# Shaping a nanobody against ribosomal protein L30e

The target is the 50S ribosomal protein L30e from Nitrososphaerota.

Target sequence: MKVLEKVIRDAVAADKYKSGVKEVLQSVKGTKLIIVSKSIDSADRAKLEEQAKAANVAVYEYHGTSVQLGKLCNKPFRITAIAIKSGTAAEIEAIMAEKEAAAAK

Starting nanobody: QVQLQESGGGLVQPGGSLRLSCAASGFSISGAYLRWYRQAPGEEREFVAFINPSGSTTNYADSVKGRFTISRDNGKNTLYLQMNSLKPEDTAVYFCVALSDEIGFSWGQGTQVTVSS

Here is the predicted structure of the unmutated complex.
């Protein structure tokens, strides 16, 4: 969680992100990681994954709700999807490795 | 143009071996975090193996530990997966994936591995 939180906060502070399903779909190019909340509608999830695959962008499912993801971004509203435009490969790798370590069990 | 191309898949009997290759073009793998994933029909892609840029750290899914070996040859710009003691449950399309600051993420097109008597 700590690396994910840092990457999100750094991106938000630098205005290097887009939030919202529609906004993310319109800005997949140049995105380093798409983060979706657990509560995302399945149709929206499918659209995001299709476009992310075409653009070679990973989709990471945040374990929390859209309310919790909004709080992570320091916003007073829910965020269902966010496109992160910043972060090093090492940071993004740490996020993916955390998920994959859980799956390897 | 950044591209990853898998090869080496095919039909093999249980207990057999295959070696998959993933040739990279348009970028150098020397700074990349490299992975193999696989996807069986009707299932989500699953993690198989990981190797870091220096090759000093590897990791494997529990289902393949002791049977599969990931390796990299930066001089040939190629990633490998040696698969031994193959089982029917290893049947899937295998994808290589690279992550680096140079290219972000890049996925290959996949190579079919079928383990069947």
């Amino acid at each position: 969680m700590k690396v994910l939180e840092k990457v999100i906060r750094d991106a938000v502070a630098a205005d290097k992100y887009k939030s919202g399903v529609k906004e993310v779909l319109q800005s997949v190019k140049g995105t380093k990681l798409i983060i979706v909340s657990k509560s995302i509608d399945s149709a929206d999830r499918a659209k995001l994954e299709e476009q992310a695959k075409a653009a070679n962008v990973a989709v990471y499912e945040y374990h929390g709700t859209s309310v919790q993801l909004g709080k992570l971004c320091n916003k007073p509203f829910r965020i269902t999807a966010i496109a992160i435009k910043s972060g090093t490969a090492a940071e993004i790798e740490a996020i993916m490795a955390e998920k994959e370590a859980a799956a390897a069990k | 143009q950044v591209q990853l191309q898998e090869s080496g898949g095919g039909l093999v009997q249980p207990g057999g071996s295959l070696r998959l290759s993933c040739a990279a073009s348009g970028f150098s793998i020397s700074g990349a975090y490299l992975r193999w994933y696989r996807q069986a029909p009707g299932e989500e892609r699953e993690f198989v193996a990981f190797i870091n840029p220096s090759g000093s750290t590897t990791n494997y899914a529990d289902s393949v530990k002791g049977r599969f070996t990931i390796s990299r040859d930066n001089g040939k710009n190629t990633l490998y997966l040696q698969m031994n003691s193959l089982k029917p449950e290893d049947t899937a399309v295998y994808f290589c994936v690279a992550l680096s600051d140079e290219i972000g993420f890049s996925w290959g097109q996949g190579t079919q591995v079928t383990v069947s008597s």

The starting design, a 117-residue VHH, has no reliably predicted position on the target. Nothing here is measured: all structures and outcomes are computer predictions.

Each round makes replacements in the working design, the best nanobody so far, and is compared with it. Residues are numbered sequentially along each chain, without an antibody numbering scheme.

## Across the CDR loops

Round 1. What does N52S+S56G+I103V, in CDR2 and CDR3, do?

Result: Predicted affinity is essentially unchanged, so the starting design stays. None of the new side chains keeps a steady contact with the target.

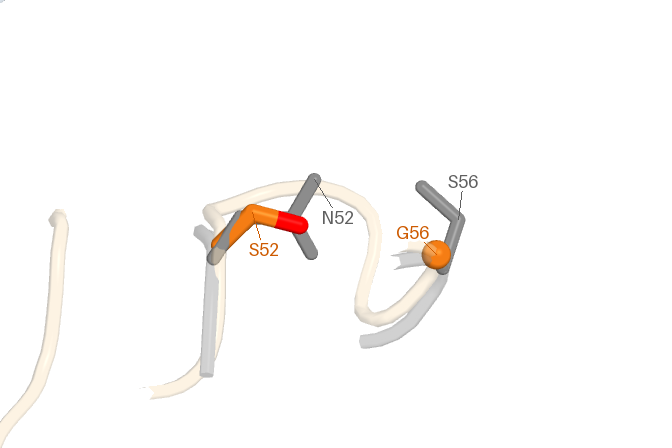
N52S and S56G, with no target residue near enough to draw; in the close-ups, old side chains are gray, new ones orange and target residues blue. Each close-up shows one of several predicted models, with close polar atoms joined by dashes; the text goes by what most predictions agree on, which may be fewer bonds.

Round 2. How does R35N in CDR1 fare?

Result: It underperforms in silico. A long, positive side chain becomes short and neutral, but neither version docks convincingly, so contacts cannot explain the loss.

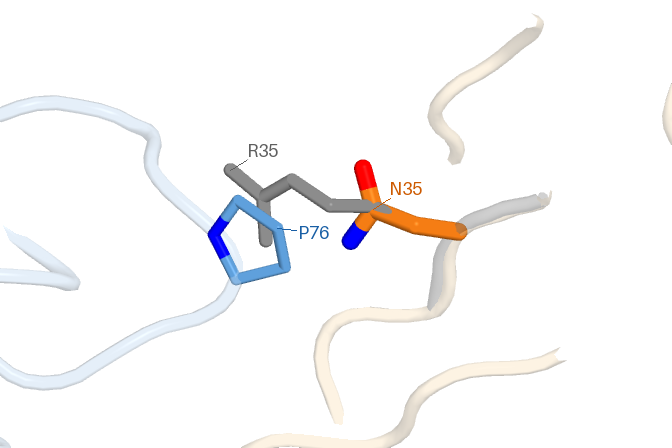
R35N near target Pro76, with the old binder laid onto the new pose.

Round 3. What follows from L99I+S100R in CDR3?

Result: Predicted affinity decreases. The pair shifts a branch point and adds a positive charge, and the nanobody still finds no definite site.

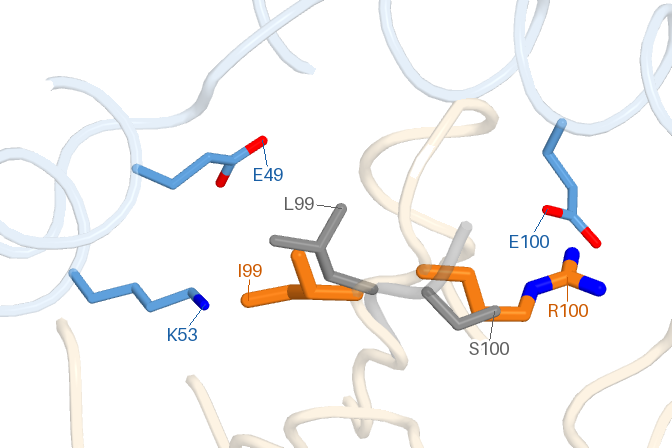
L99I+S100R near target Glu49, Lys53 and Glu100, with the old binder laid onto the new pose.

Round 4. What about A32N+Y33F in CDR1, together with D101E in CDR3?

Result: The combination underperforms in silico. Its placement remains uncertain, and no single replacement can be blamed.

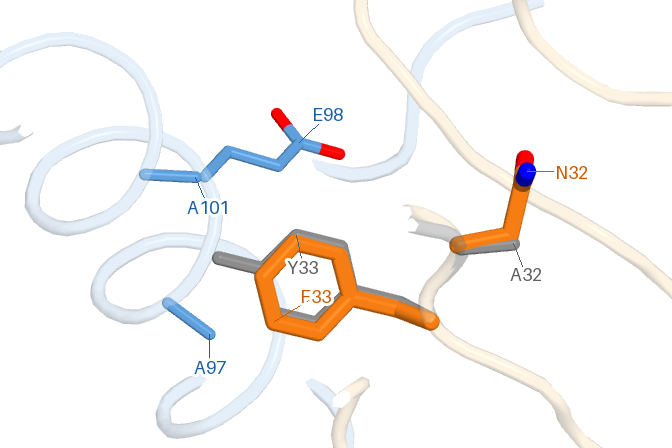
A32N and Y33F near target Ala97, Glu98 and Ala101, with the old binder laid onto the new pose.

Round 5. What happens when R35Y+F50R trades aromatic and positive side chains between CDR1 and CDR2?

Result: Predicted affinity falls. The net charge is preserved, but there is still no dependable pose to interpret.

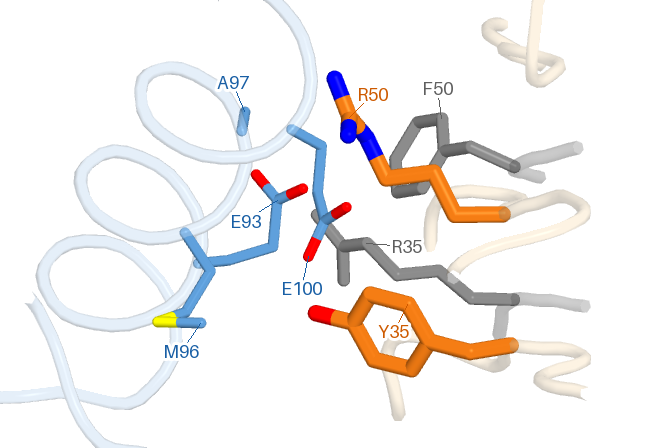
R35Y+F50R near target Glu93, Met96, Ala97 and Glu100.

Round 6. How does N52S+S54D+G104P, spanning CDR2 and CDR3, compare?

Result: It too underperforms in silico. Proline restricts a backbone that glycine leaves flexible, though without a settled pose the cause is unknown.

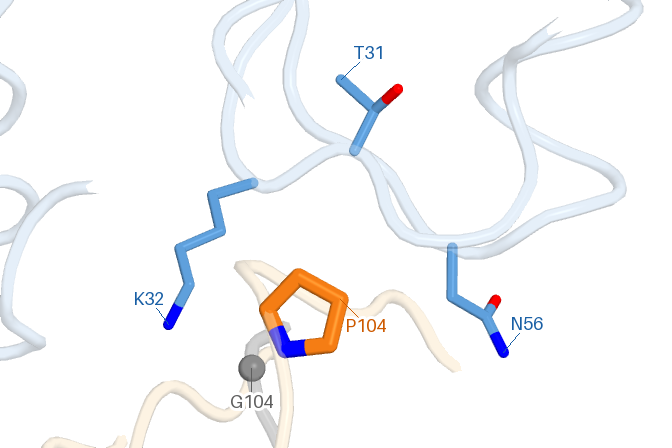
G104P near target Thr31, Lys32 and Asn56.

## CDR2 and the end of CDR3

Round 7. What does F50N+F105H+S106F do?

Result: It outperforms the start in silico and becomes the working design. The nanobody now has a credible pose. In CDR2, Asn50 hydrogen-bonds to Glu93 on a target helix, which a phenylalanine side chain cannot do. In CDR3, His105 grazes target loop residues Asn56 and Ala58, and Phe106 brushes Asn56. The replacements come together, so none earns the credit alone.

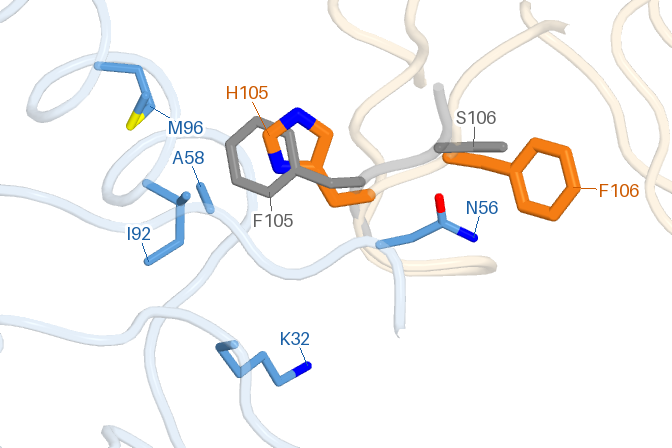
F105H and S106F near target Lys32, Asn56, Ala58, Ile92 and Met96.

## Position 33 and the body of CDR3

Round 8. What is the effect of Y33V+L99Q+D101E?

Result: Predicted affinity decreases sharply. In the working design, Tyr33 rests on target Ala89, Ala90 and Glu93, while Leu99 lies against Ala89, Ile92 and Glu93. The binder's Asp101 hydrogen-bonds to the backbone of target Ala89. The variant has no reliable pose, plausibly because a smaller residue at 33 and a polar one at 99 cover this partly nonpolar helix poorly.

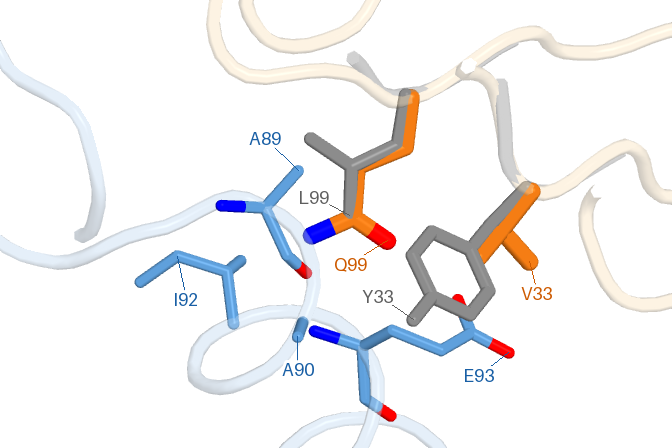
Y33V and L99Q laid onto the earlier pose, near target Ala89, Ala90, Ile92 and Glu93.

Round 9. What does Y33R do alone?

Result: It underperforms badly in silico. The ring that lay on target Ala89, Ala90 and Glu93 is gone, and so is the defined pose. Arginine could in principle pair with the glutamate, but a flat ring appears to suit the neighboring alanines better.

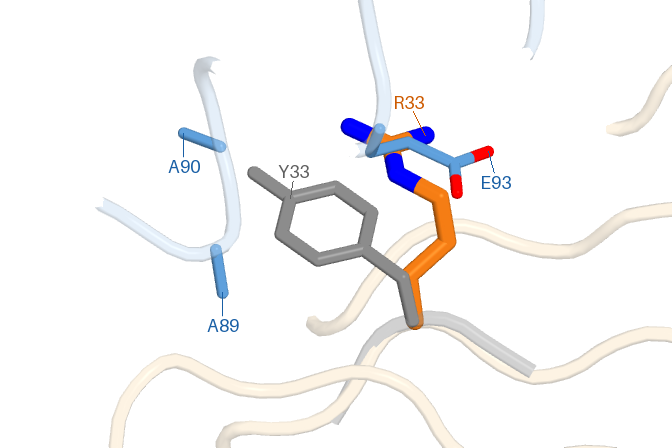
Y33R laid onto the earlier pose, near target Ala89, Ala90 and Glu93.

Round 10. And I103V alone?

Result: Predicted affinity increases greatly, and Val103 is carried forward. Ile103 had no lasting target contact, and valine only skims target Asn56. The larger changes lie elsewhere. His105 gains a backbone-to-backbone hydrogen bond with target Asn56 and packs on Val57, and framework Trp107 settles on target Lys53. Framework Tyr37 loses its packing on target Glu100.

Trimming a methyl group may let CDR3 seat better against the target loop. Round 1 included this replacement with no net gain, so its benefit seems to depend on the surrounding sequence.

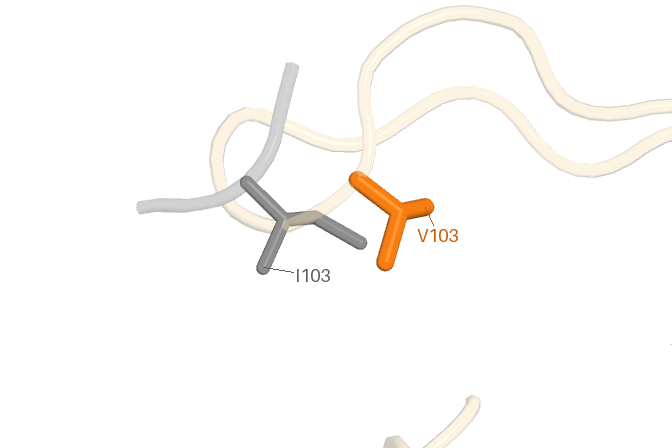
I103V, with no target residue near enough to draw.

## The helix side and the loop side of the interface

Round 11. How does Y33F+H105Y fare?

Result: The pair outperforms the working design in silico and takes its place. Phe33 still covers target Ala90 and Glu93, though no longer Ala89. Tyr105 keeps histidine's backbone bond to target Asn56 and its packing on Val57 and Ala58. The binder's Asn50 loses its hydrogen bond to target Glu93. These contacts do not explain the gain, although a larger ring may cover the loop better.

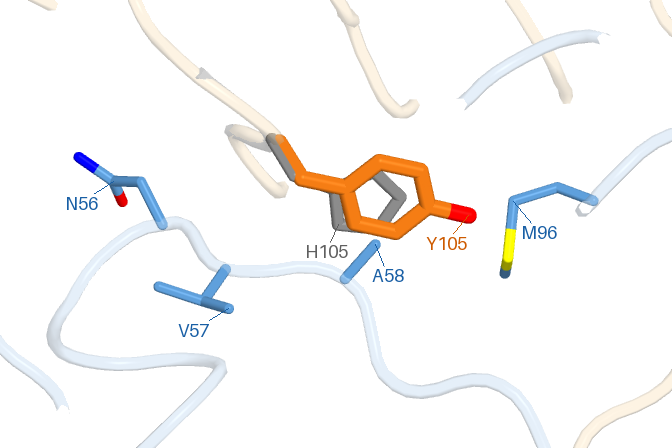
H105Y near target Asn56, Val57, Ala58 and Met96.

Round 12. What follows from R35N+D101M+Y105Q?

Result: Predicted affinity drops steeply. Arg35 had formed salt bridges with target Glu93 and Glu100, which neutral asparagine cannot make. Methionine lacks the carboxylate that Asp101 offered the target's Ala89 backbone, and glutamine lacks the ring of Tyr105. Any of these losses could explain why the pose becomes uncertain.

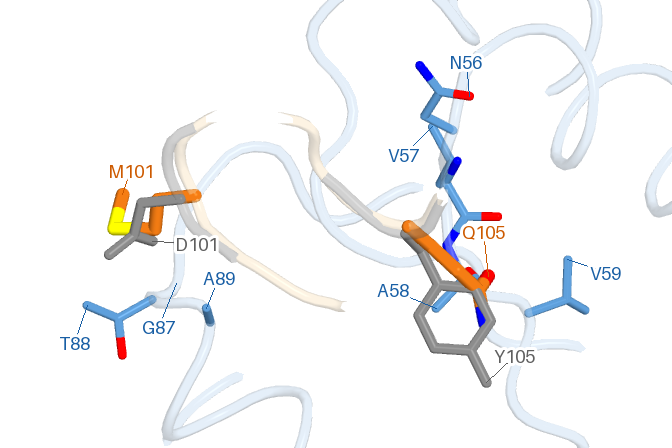
D101M and Y105Q laid onto the earlier pose, near target Asn56, Val57, Ala58, Thr88 and Ala89.

Round 13. What about L99N+D101W?

Result: The variant underperforms by a wide margin in silico and no longer docks convincingly. Asparagine is probably a poor substitute for leucine against target Ala89 and Ile92. Bulky tryptophan also cannot accept a hydrogen bond from the Ala89 backbone as aspartate can.

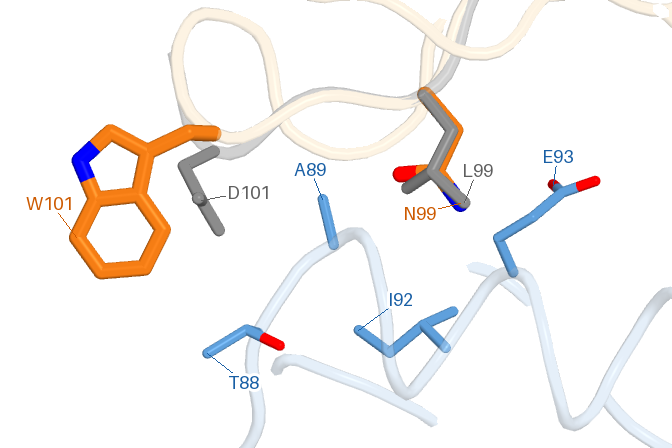
L99N+D101W laid onto the earlier pose, near target Thr88, Ala89, Ile92 and Glu93.

Round 14. How does F33Y+D101E compare?

Result: It performs about equally in silico, and the working design stays. Tyr33 lies on target Ala90 and Glu93, as phenylalanine does. Glu101 preserves the bond to the target's Ala89 backbone and adds packing on that residue. Either ring and either acid appear acceptable, which hints that Tyr105 drives the gain in round 11.

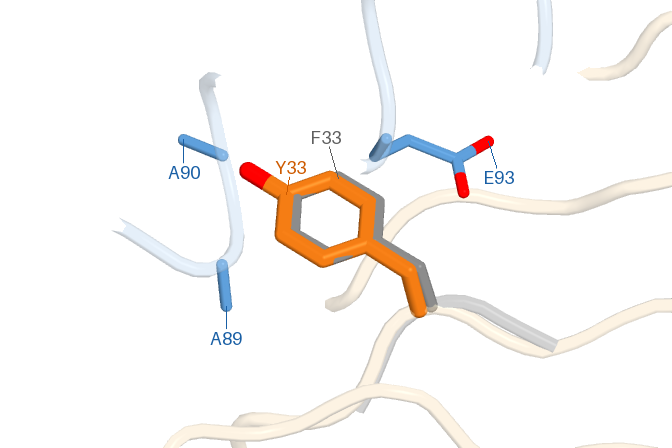
F33Y near target Ala89, Ala90 and Glu93.

Round 15. What does F33N+R35K+V103N do?

Result: A large decrease in predicted affinity follows, with no trustworthy pose. Asn33 lacks the ring that covered target Ala90, and Asn103 puts a polar group where valine skimmed target Asn56. Lysine keeps the charge at 35 but may span target Glu93 and Glu100 less well than arginine's forked tip. The effects cannot be separated.

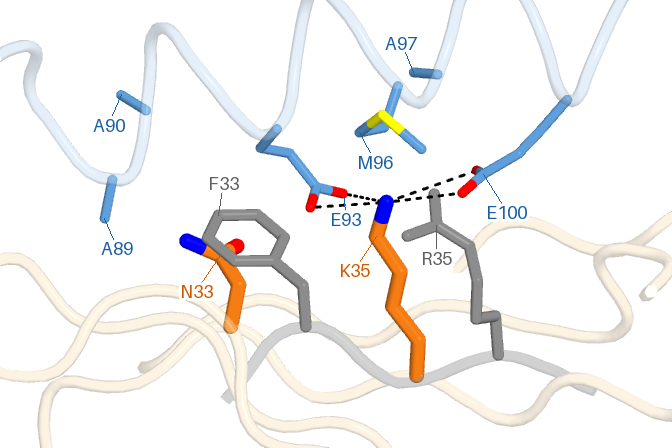
F33N and R35K near target Ala89, Ala90, Glu93, Met96, Ala97 and Glu100.

Round 16. What is the effect of L99I+S100A?

Result: It underperforms heavily in silico. Local contacts look the same: Ile99 meets target Ala89, Ile92 and Glu93, and the binder's Ala100 grazes Ala89 as serine did. The helix even gains contacts, with binder Phe33 on Ala89, Arg35 on Met96 and Asn50 bonded to Glu93.

However, Tyr105 loses its backbone bond to target Asn56 and its packing on Val57, and Trp107 leaves target Lys53. These are the contacts that appeared in round 10, which suggests that extra helix contact cannot compensate for them.

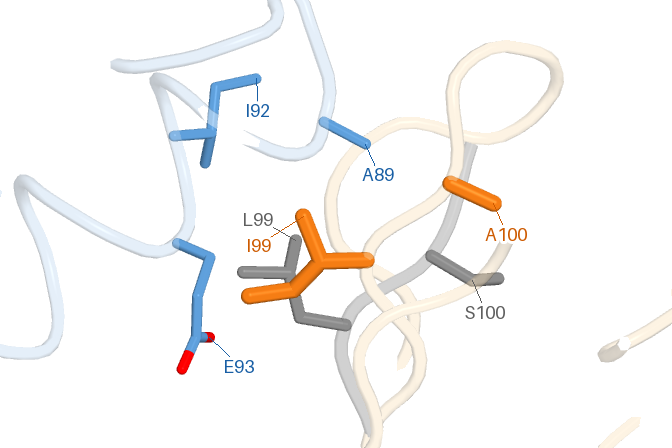
L99I+S100A near target Ala89, Ile92 and Glu93.

## Position 105 and its neighbors

Round 17. What does Y105R do alone?

Result: Predicted affinity decreases markedly, and the pose becomes unreliable. Arginine has the same backbone groups to offer target Asn56, so the side chain evidently matters. A flexible, charged chain probably fits Val57 and Ala58 less well than a ring.

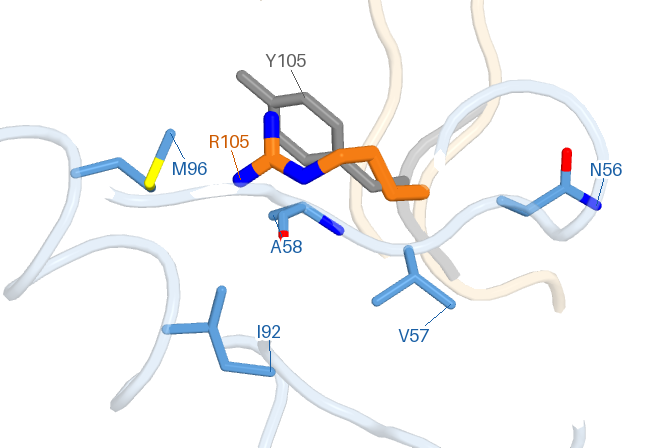
Y105R laid onto the earlier pose, near target Asn56, Val57, Ala58, Ile92 and Met96.

Round 18. How does L99A+Y105K fare?

Result: It falls far short of the working design in silico, with no clear placement. Alanine likely leaves a gap where leucine met target Ile92, while lysine, like arginine, replaces the ring on the target loop with a charge.

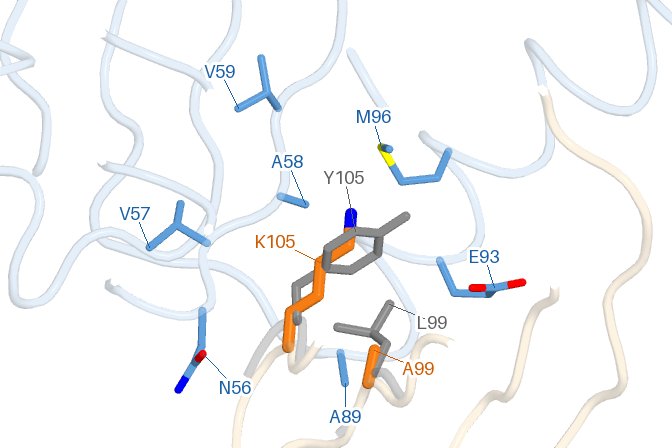
L99A+Y105K laid onto the earlier pose, near target Asn56, Val57, Ala58, Ala89 and Glu93.

Round 19. What follows from F33L+D101E+Y105P?

Result: Predicted affinity declines steeply, and the pose is no longer dependable. Glu101 is tolerated in round 14, so suspicion falls on the lost aromatic rings. Proline also lacks a backbone NH and could disrupt the pairing with target Asn56.

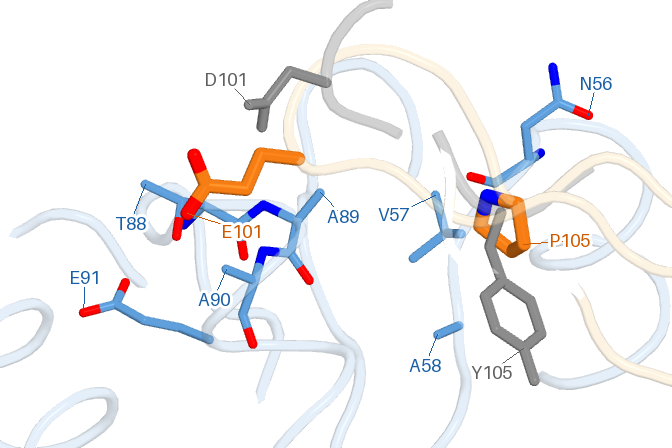
D101E and Y105P laid onto the earlier pose, near target Asn56, Val57, Ala58, Thr88 and Ala89.

## The whole interface

The best design is the one from round 11, which differs from the start by Y33F+F50N+I103V+F105Y+S106F. It far outperforms the start in silico, and its interface is predicted with confidence.

Final nanobody: QVQLQESGGGLVQPGGSLRLSCAASGFSISGAFLRWYRQAPGEEREFVANINPSGSTTNYADSVKGRFTISRDNGKNTLYLQMNSLKPEDTAVYFCVALSDEVGYFWGQGTQVTVSS

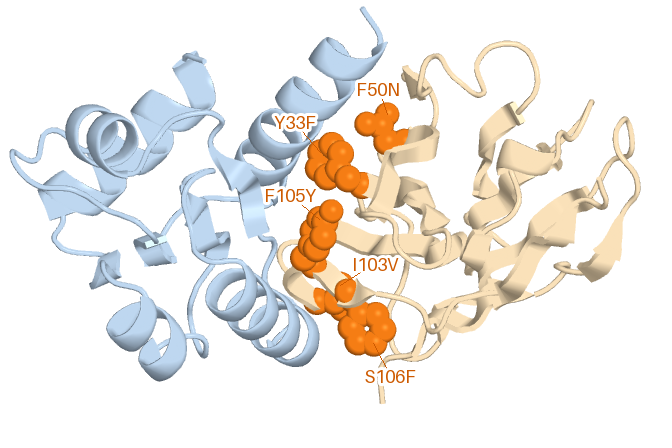
The final complex, with the target pale blue, the binder pale orange and side chains that differ from the start as orange spheres.

Along the target helix from Ala89 to Ala104, the predictions favor nonpolar packing beside charge pairing. Binder position 33 suits phenylalanine or tyrosine over Ala90 and Glu93, and position 99 suits leucine against Ala89 and Ile92. An acid at 101 accepts a hydrogen bond from the Ala89 backbone, while Arg35 bridges target Glu93 and Glu100. The binder's Tyr37 and Asn50 also hydrogen-bond to Glu100, with Phe47 packed against it, and framework Asp62 rests on target Ala104.

At the target's Asn56 to Ala58 loop, the predictions favor an aromatic residue at binder position 105 whose backbone pairs with Asn56, supported by valine at 103. Binder Phe106 packs on Asn56, while framework Trp107 and Arg45 engage target Lys53 and Glu49.

The predictions disfavor arginine at 33 or 105. With less certainty, since these come in combination, they also disfavor other nonaromatic residues there, small or polar residues at 99, and the loss of Arg35. Even conservative CDR3 replacements are best avoided if they weaken the modelled hold on the target loop.